Mutating a nanobody against a putative hydrolase

The target is a putative hydrolase from Gammaproteobacteria: MFVLDPRLQKDTILIGRFPLCQVLLMNDKRYPWVILVPAHNDVYEYYHLSEEDQGQLMKESAMVSQKMADHFSAKSMNIAALGNVVPQLHQHHICRYADDPAWPGPVWGHSPAVVYESDELEVRVKELQSIFGSHFIADLEAEEDVENNTYW

The starting binder is a 121-residue nanobody: EVQLVESGGGLVQPGGSLRLSCAASGRTSSVFVRGWFRQAPGKGRELVASIHRLLPKTYYPDSVEGRFTISRDNAKRMVYLQMNSLRAEDTAVYYCAAKETSDKKGDYDYWGQGTQVTVSS

Backbone model:
Amino acid sequence: MFVLDPRLQKDTILIGRFPLCQVLLMNDKRYPWVILVPAHNDVYEYYHLSEEDQGQLMKESAMVSQKMADHFSAKSMNIAALGNVVPQLHQHHICRYADDPAWPGPVWGHSPAVVYESDELEVRVKELQSIFGSHFIADLEAEEDVENNTYW
Amino acid sequence: EVQLVESGGGLVQPGGSLRLSCAASGRTSSVFVRGWFRQAPGKGRELVASIHRLLPKTYYPDSVEGRFTISRDNAKRMVYLQMNSLRAEDTAVYYCAAKETSDKKGDYDYWGQGTQVTVSS
């Protein structure tokens, strides 16, 4: 059974999954910010994944990055995995803008998160569900309700 | 379209407990709030608990606070109502319901068929 690190759970909202990854929304409304977590226990670094899973992670990451950049009109995407506090492999995907609070620096360590209110969260989750397409399985949806839940 | 099916109703003595279950199917990602209502004969429908799909947010009216607990299991598409310290006035048909957005006032969008709970000695 896959277990998401409690520290990730605390700061994020699970919104669904792709064939390999659980999809988390970072609870900081200042940035469109999605985290992919490969759903295998004891994975801390990319090389702990099989070559097939490494490939799938890159495909899921690239699709998320492109869909988010296009929809949210990002100036740049920041993509990183930072394992010092939470060792479980989790890859961030953050839309960045010239006027965002941390620009041009990294978002980590800059300033406290601004959490979503319920209505704001619902809007953001609907947006993400819409743009991630047929491979995305929203939380609570049965697998048979999606067009494709296999590796691509 | 979301379909909701309740189970777990029955006859129980005052002071007893029951656990109601609500199974959801269909486009369950379209709803953000699940709740339980009850309706006693000759009375209006009353919200007794609600829970957000994604946030740790719940609501209870004073009439059941401390006695009823709503919970969810998203992987199973289930919502539960644990009813403790039951009283005769808790006798009602209990309905599971779902609402698309948390900021929508008034009626829920989807409803189950209802399950009878009777508290009687």

The site has a hydrophobic patch where the target's Ile13, on a strand, meets Leu121 and Val125, on a helix that also carries Ser118, Glu122 and Lys126. Nearby, a target loop presents Leu140 between two acids, Asp139 and Glu141. The nanobody engages this surface mainly through CDR1 and CDR2. Numbering is sequential along each chain and follows no antibody scheme. Every structure here is predicted, and every outcome is inferred from those predictions rather than measured.

The first round mutates the binder's threonine 28 to proline, in CDR1, which is predicted to be beneficial. Threonine rests against the target's Leu140 and hydrogen-bonds to its backbone; proline keeps only the packing. Elsewhere, the binder's Ser29 gains a backbone hydrogen bond to Glu141, and its Arg53 a salt bridge with Asp139. Proline restricts the backbone, so it may hold CDR1 in a shape that suits the target loop. This variant becomes the working design.

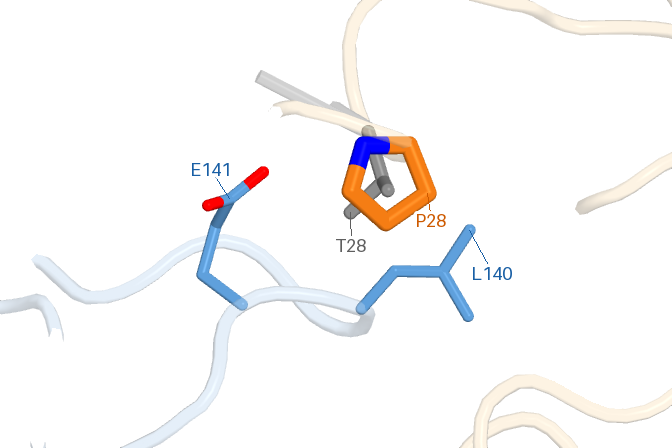
Threonine 28 to proline beside Leu140 and Glu141, with the old side chain gray, the new one orange and the target's residues blue. The close-ups each come from a single predicted structure, whose polar contacts are dashed; a bond that most other predictions lack is treated as absent in the text.

Round two changes arginine 53 to glycine in CDR2, and the modelled interaction gets much weaker. The arginine pairs with the target's Asp139, hydrogen-bonds to Gln129 and lies against Leu140. Glycine removes that side chain and may loosen the loop too. The model cannot place the variant reliably, and arginine stays.

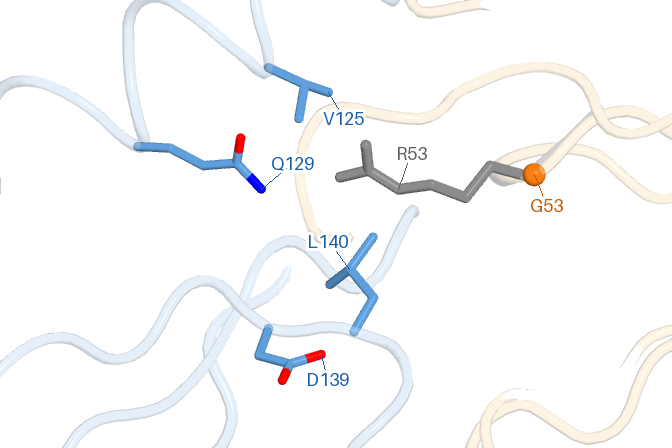
Arginine 53 to glycine, with the target's Gln129, Asp139 and Leu140.

Next comes leucine 55 to arginine, also in CDR2, which is far inferior by the score. Leucine sits against Ser118 and Leu121 of the target helix, whereas the arginine variant has no dependable bound position. A long, charged side chain is probably a poor cover for Leu121.

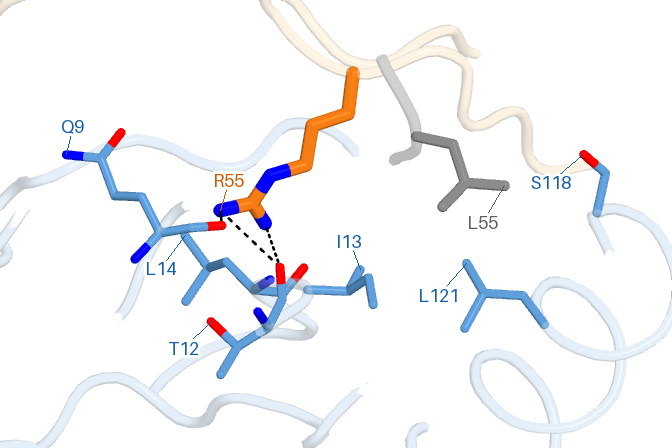
Leucine 55 to arginine, with the target's Ile13, Ser118 and Leu121.

Mutating the neighboring leucine 54 to glutamate makes the nanobody much less likely to bind, by the model. Leucine occupies the target's hydrophobic patch, touching Ile13, Leu121 and Val125. No convincing complex emerges with glutamate, plausibly because a carboxylate is costly to bury among nonpolar side chains.

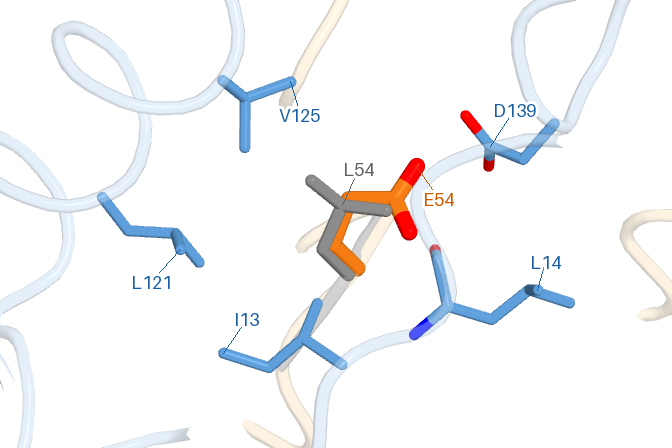
Leucine 54 to glutamate, overlaid on the earlier pose, near the target's Ile13, Leu121 and Val125.

In round five, phenylalanine 32 to lysine in CDR1 is predicted to be strongly deleterious. The ring lies along the target helix over Glu122, Val125 and Lys126. Lysine might in principle pair with Glu122, but it lacks the broad nonpolar face and could be repelled by Lys126. The variant's placement is too uncertain to check either idea.

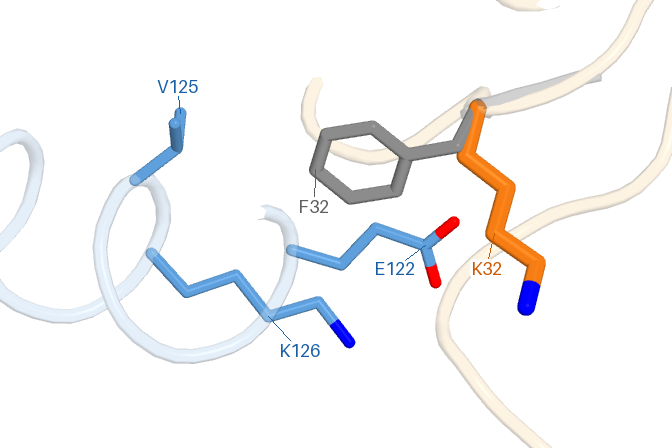
Phenylalanine 32 to lysine, superposed on the earlier pose, with the target's Glu122, Val125 and Lys126.

With serine 29 to tyrosine, again in CDR1, the modelled interaction weakens sharply. Serine fits closely against the target's Glu141, hydrogen-bonding through both backbone and side chain. Tyrosine carries its hydroxyl much farther out, on a ring that may not fit, and the model finds no trustworthy arrangement for it.

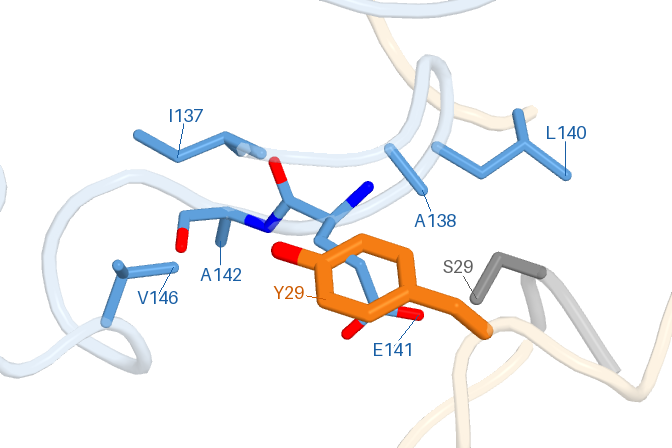
Serine 29 to tyrosine, overlaid on the earlier pose, by the target's Ala138, Leu140 and Glu141.

Round seven takes lysine 57 to arginine in CDR2, and the result is inferior by the score. Both residues hydrogen-bond to the target's Ser118, so the local contacts do not explain the drop. Over in CDR1, the binder's Ser29 loses its backbone bond to Glu141, which may reflect a small shift of the whole nanobody. Lysine is retained.

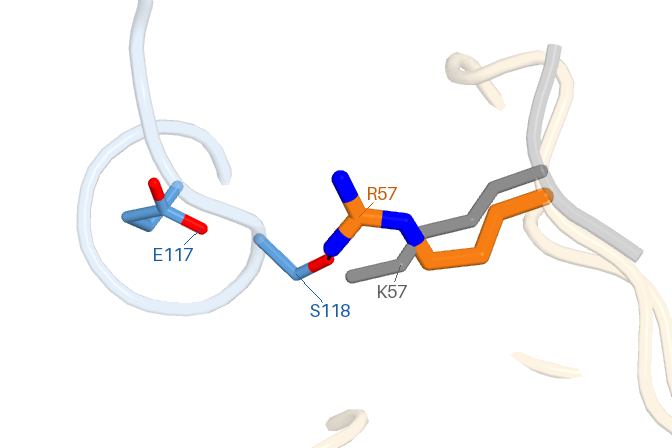
Lysine 57 to arginine, with the target's Glu117 and Ser118.

Changing serine 29 to arginine is predicted to be highly deleterious. Arginine forms a salt bridge with the target's Glu141 and reaches Ala138, and the binder's framework Arg77 also pairs with Glu141. However, serine's close hydrogen bonding is gone, and the binder's Pro28 comes off Leu140. The added charge pairs apparently cannot make up for a poorer fit of CDR1 against the loop.

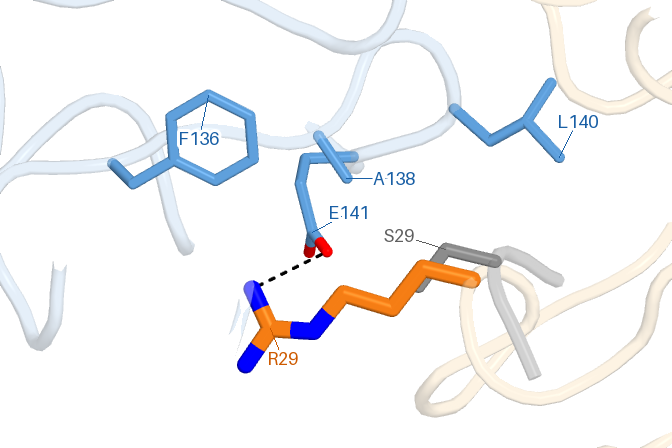
Serine 29 to arginine, with the target's Ala138, Leu140 and Glu141.

Round nine mutates serine 29 to phenylalanine, leaving a design that the model finds far less likely to bind. This side chain has no hydroxyl to offer the target's Glu141, and no reliable complex is predicted. Taken with tyrosine and arginine, it suggests that the position tolerates bulk poorly.

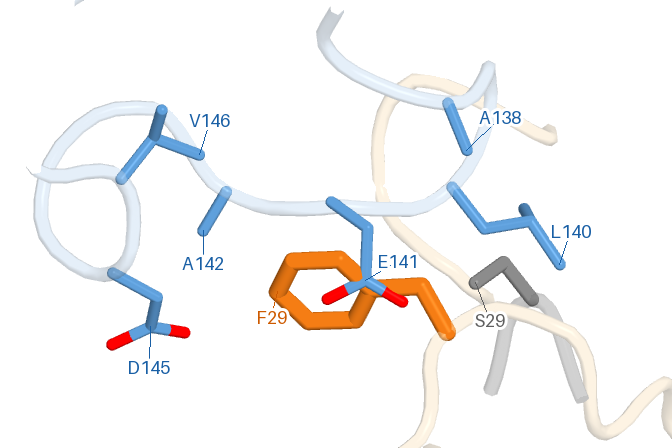
Serine 29 to phenylalanine, superposed on the earlier pose, near the target's Leu140, Glu141 and Asp145.

When the mutation is proline 28 to histidine, the modelled interaction gets weaker. Proline's contact with the target's Leu140 disappears, and histidine only grazes Glu141. Both the lost packing and a freer backbone could contribute. The working design keeps proline, so far its only change from the start.

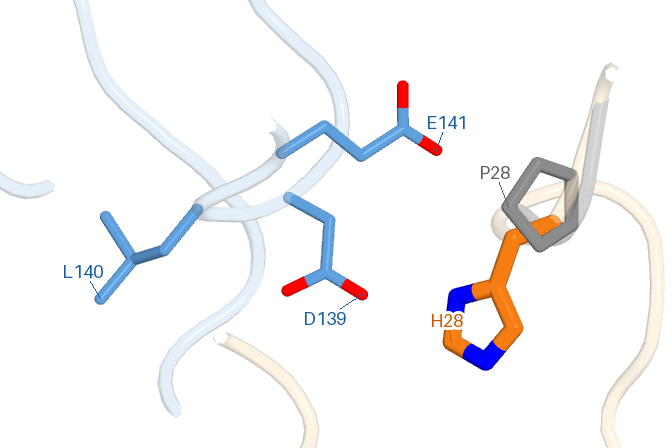
Proline 28 to histidine, with the target's Asp139, Leu140 and Glu141.

Back in CDR2, leucine 54 to isoleucine is markedly inferior by the score. Isoleucine still touches the target's Ile13 and Leu121 but no longer reaches Val125, and the binder's Ser29 loses its packing and backbone bond with Glu141. Hydrophobicity alone seems insufficient here: branching nearer the backbone probably gives the wrong shape for the patch.

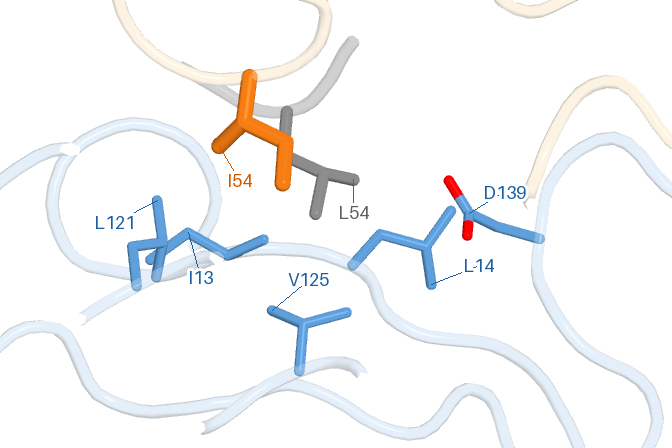
Leucine 54 to isoleucine, with the target's Ile13, Leu121 and Val125.

Round twelve, phenylalanine 32 to asparagine, greatly weakens the modelled interaction. A short polar amide replaces the ring that spans the target's Glu122, Val125 and Lys126, and the model no longer settles on a binding mode. Lost nonpolar coverage of the helix is the likely cause.

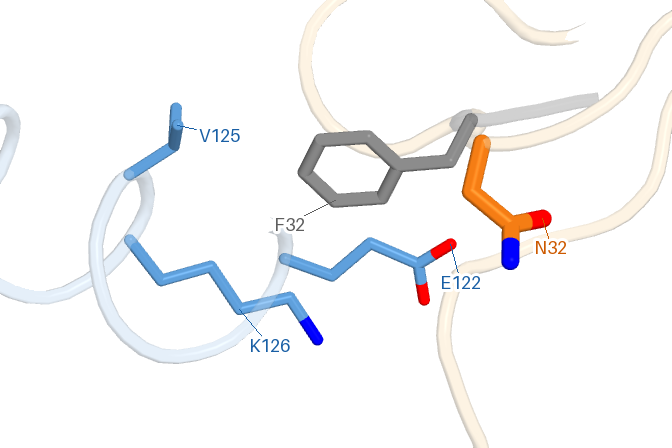
Asparagine in place of phenylalanine 32, overlaid on the earlier pose, with the target's Glu122, Val125 and Lys126.

At the same position, phenylalanine 32 to serine is predicted to be severely deleterious. Serine is presumably too small to cover the target's Val125 and its neighbors, and the complex is again poorly defined. Charged, amide and hydroxyl side chains all fall well short, which points to a need for a large hydrophobic surface.

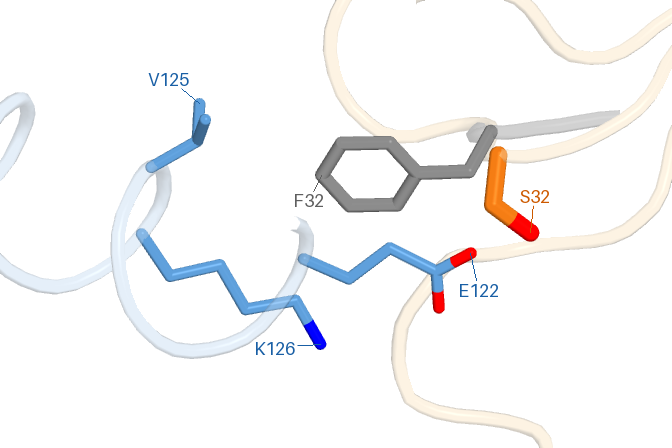
Phenylalanine 32 to serine, set on the earlier pose, beside the target's Glu122, Val125 and Lys126.

Round fourteen changes leucine 54 to methionine, and the modelled interaction gets stronger. Methionine keeps the contacts with the target's Ile13, Leu121 and Val125 and adds Ile15 on the strand. In CDR1, the binder's Arg27 gains a salt bridge with Asp145. A longer, unbranched nonpolar chain seems to fill the patch more fully than leucine or isoleucine, without the burden of glutamate's charge. Met54 joins Pro28 in the working design.

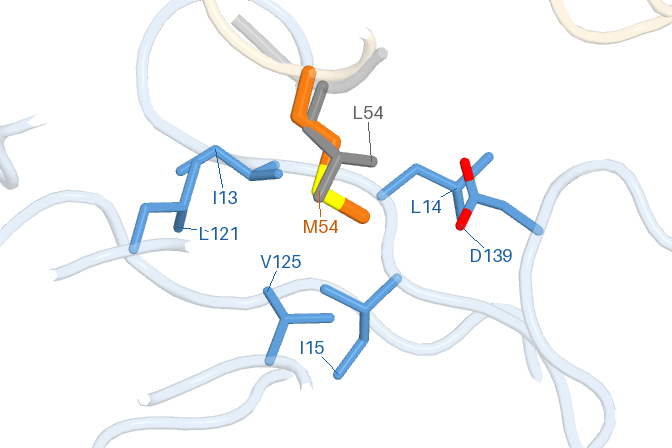
Leucine 54 to methionine, with the target's Ile13, Ile15, Leu121 and Val125.

Mutating proline 28 to threonine restores the starting residue and makes binding less likely, by the model. Threonine packs against the target's Leu140 and recovers the hydrogen bond to its backbone, while the binder's Arg77 picks up Ala142. But its Arg27 loses salt bridges with Glu141 and Asp145, and its Ser29 the backbone bond to Glu141. This supports the idea that proline helps by positioning its neighbors, and proline stays.

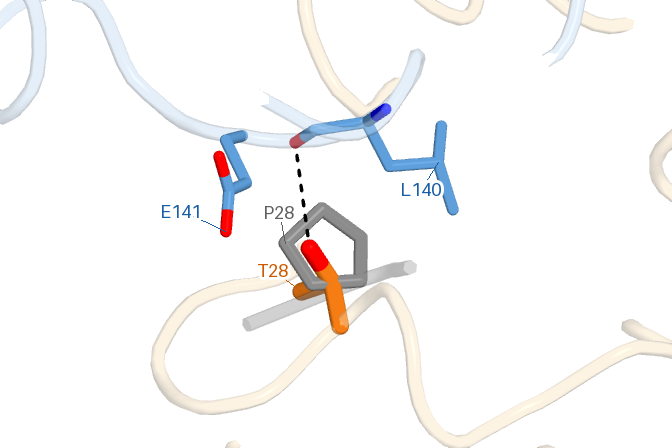
Proline 28 to threonine, with the target's Leu140 and Glu141.

In round sixteen, leucine 55 to histidine comes out far inferior by the score. Histidine stays on the target's Ser118 but trades Leu121 for Glu117. The binder also loses the bond from Lys57 to Ser118 and the bridge from Arg27 to Asp145. Its Arg77 gains Ala142 and its Asp103, in CDR3, is no longer close to the like-charged Glu122, but these do not compensate. As with arginine, a polar residue seems a poor substitute for leucine against Leu121.

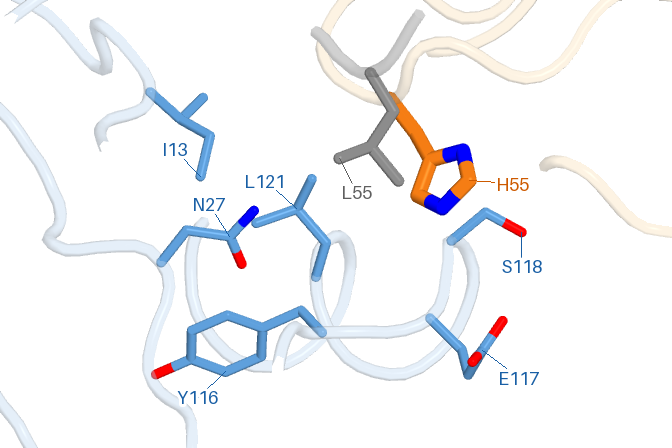
Leucine 55 to histidine, with the target's Glu117, Ser118 and Leu121.

Round seventeen mutates histidine 52 to tyrosine in CDR2, with a large deleterious effect predicted. Histidine hydrogen-bonds to the target's Glu122. Tyrosine can also donate a hydrogen bond but may be too long for that spot, although the model offers no secure placement to confirm this. Histidine is kept.

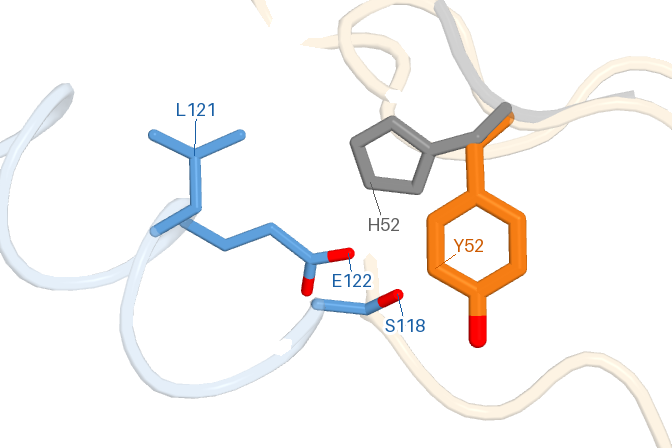
Histidine 52 to tyrosine, overlaid on the earlier pose, with the target's Ser118, Leu121 and Glu122.

The best design overall carries threonine 28 to proline and leucine 54 to methionine. It is far superior to the start by the score, and its interface is predicted with confidence.

Its sequence is: EVQLVESGGGLVQPGGSLRLSCAASGRPSSVFVRGWFRQAPGKGRELVASIHRMLPKTYYPDSVEGRFTISRDNAKRMVYLQMNSLRAEDTAVYYCAAKETSDKKGDYDYWGQGTQVTVSS

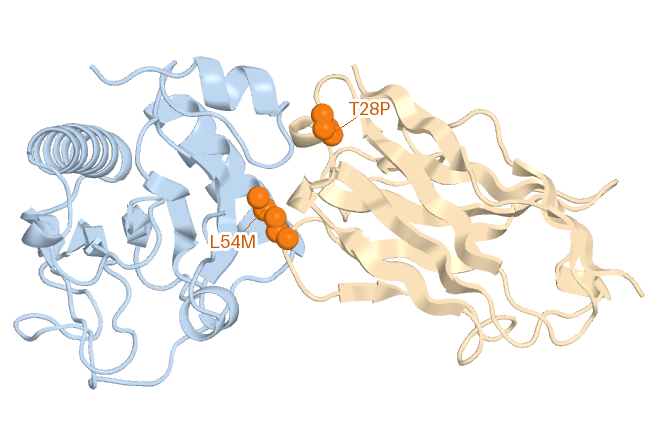
The whole final complex, with the target pale blue, the binder pale orange and the side chains that differ from the start as orange spheres.

Against this target, the predictions favor well-fitted nonpolar coverage of the strand and helix. On the binder, that means flexible methionine at 54 to span Ile13, Ile15, Leu121 and Val125, leucine at 55 against Leu121, and phenylalanine at 32 across Val125. Around that core, they prefer histidine at 52 for the hydrogen bond to Glu122 and lysine at 57 for Ser118. The binder's Ser102 also bonds to Glu122, and its Asn74 and Arg77 touch Leu140, but these positions are untested.

Along the target's acidic loop, the predictions favor proline at 28 against Leu140, a small hydrogen-bonding serine at 29 against Glu141, and arginine at 53 paired with Asp139. They disfavor polar or charged residues at 32, 54 and 55, isoleucine's branching at 54, added bulk at 29 or 52, and removal of the side chain at 53. They also argue against taking a new salt bridge or hydrogen bond at the expense of the neighboring contacts.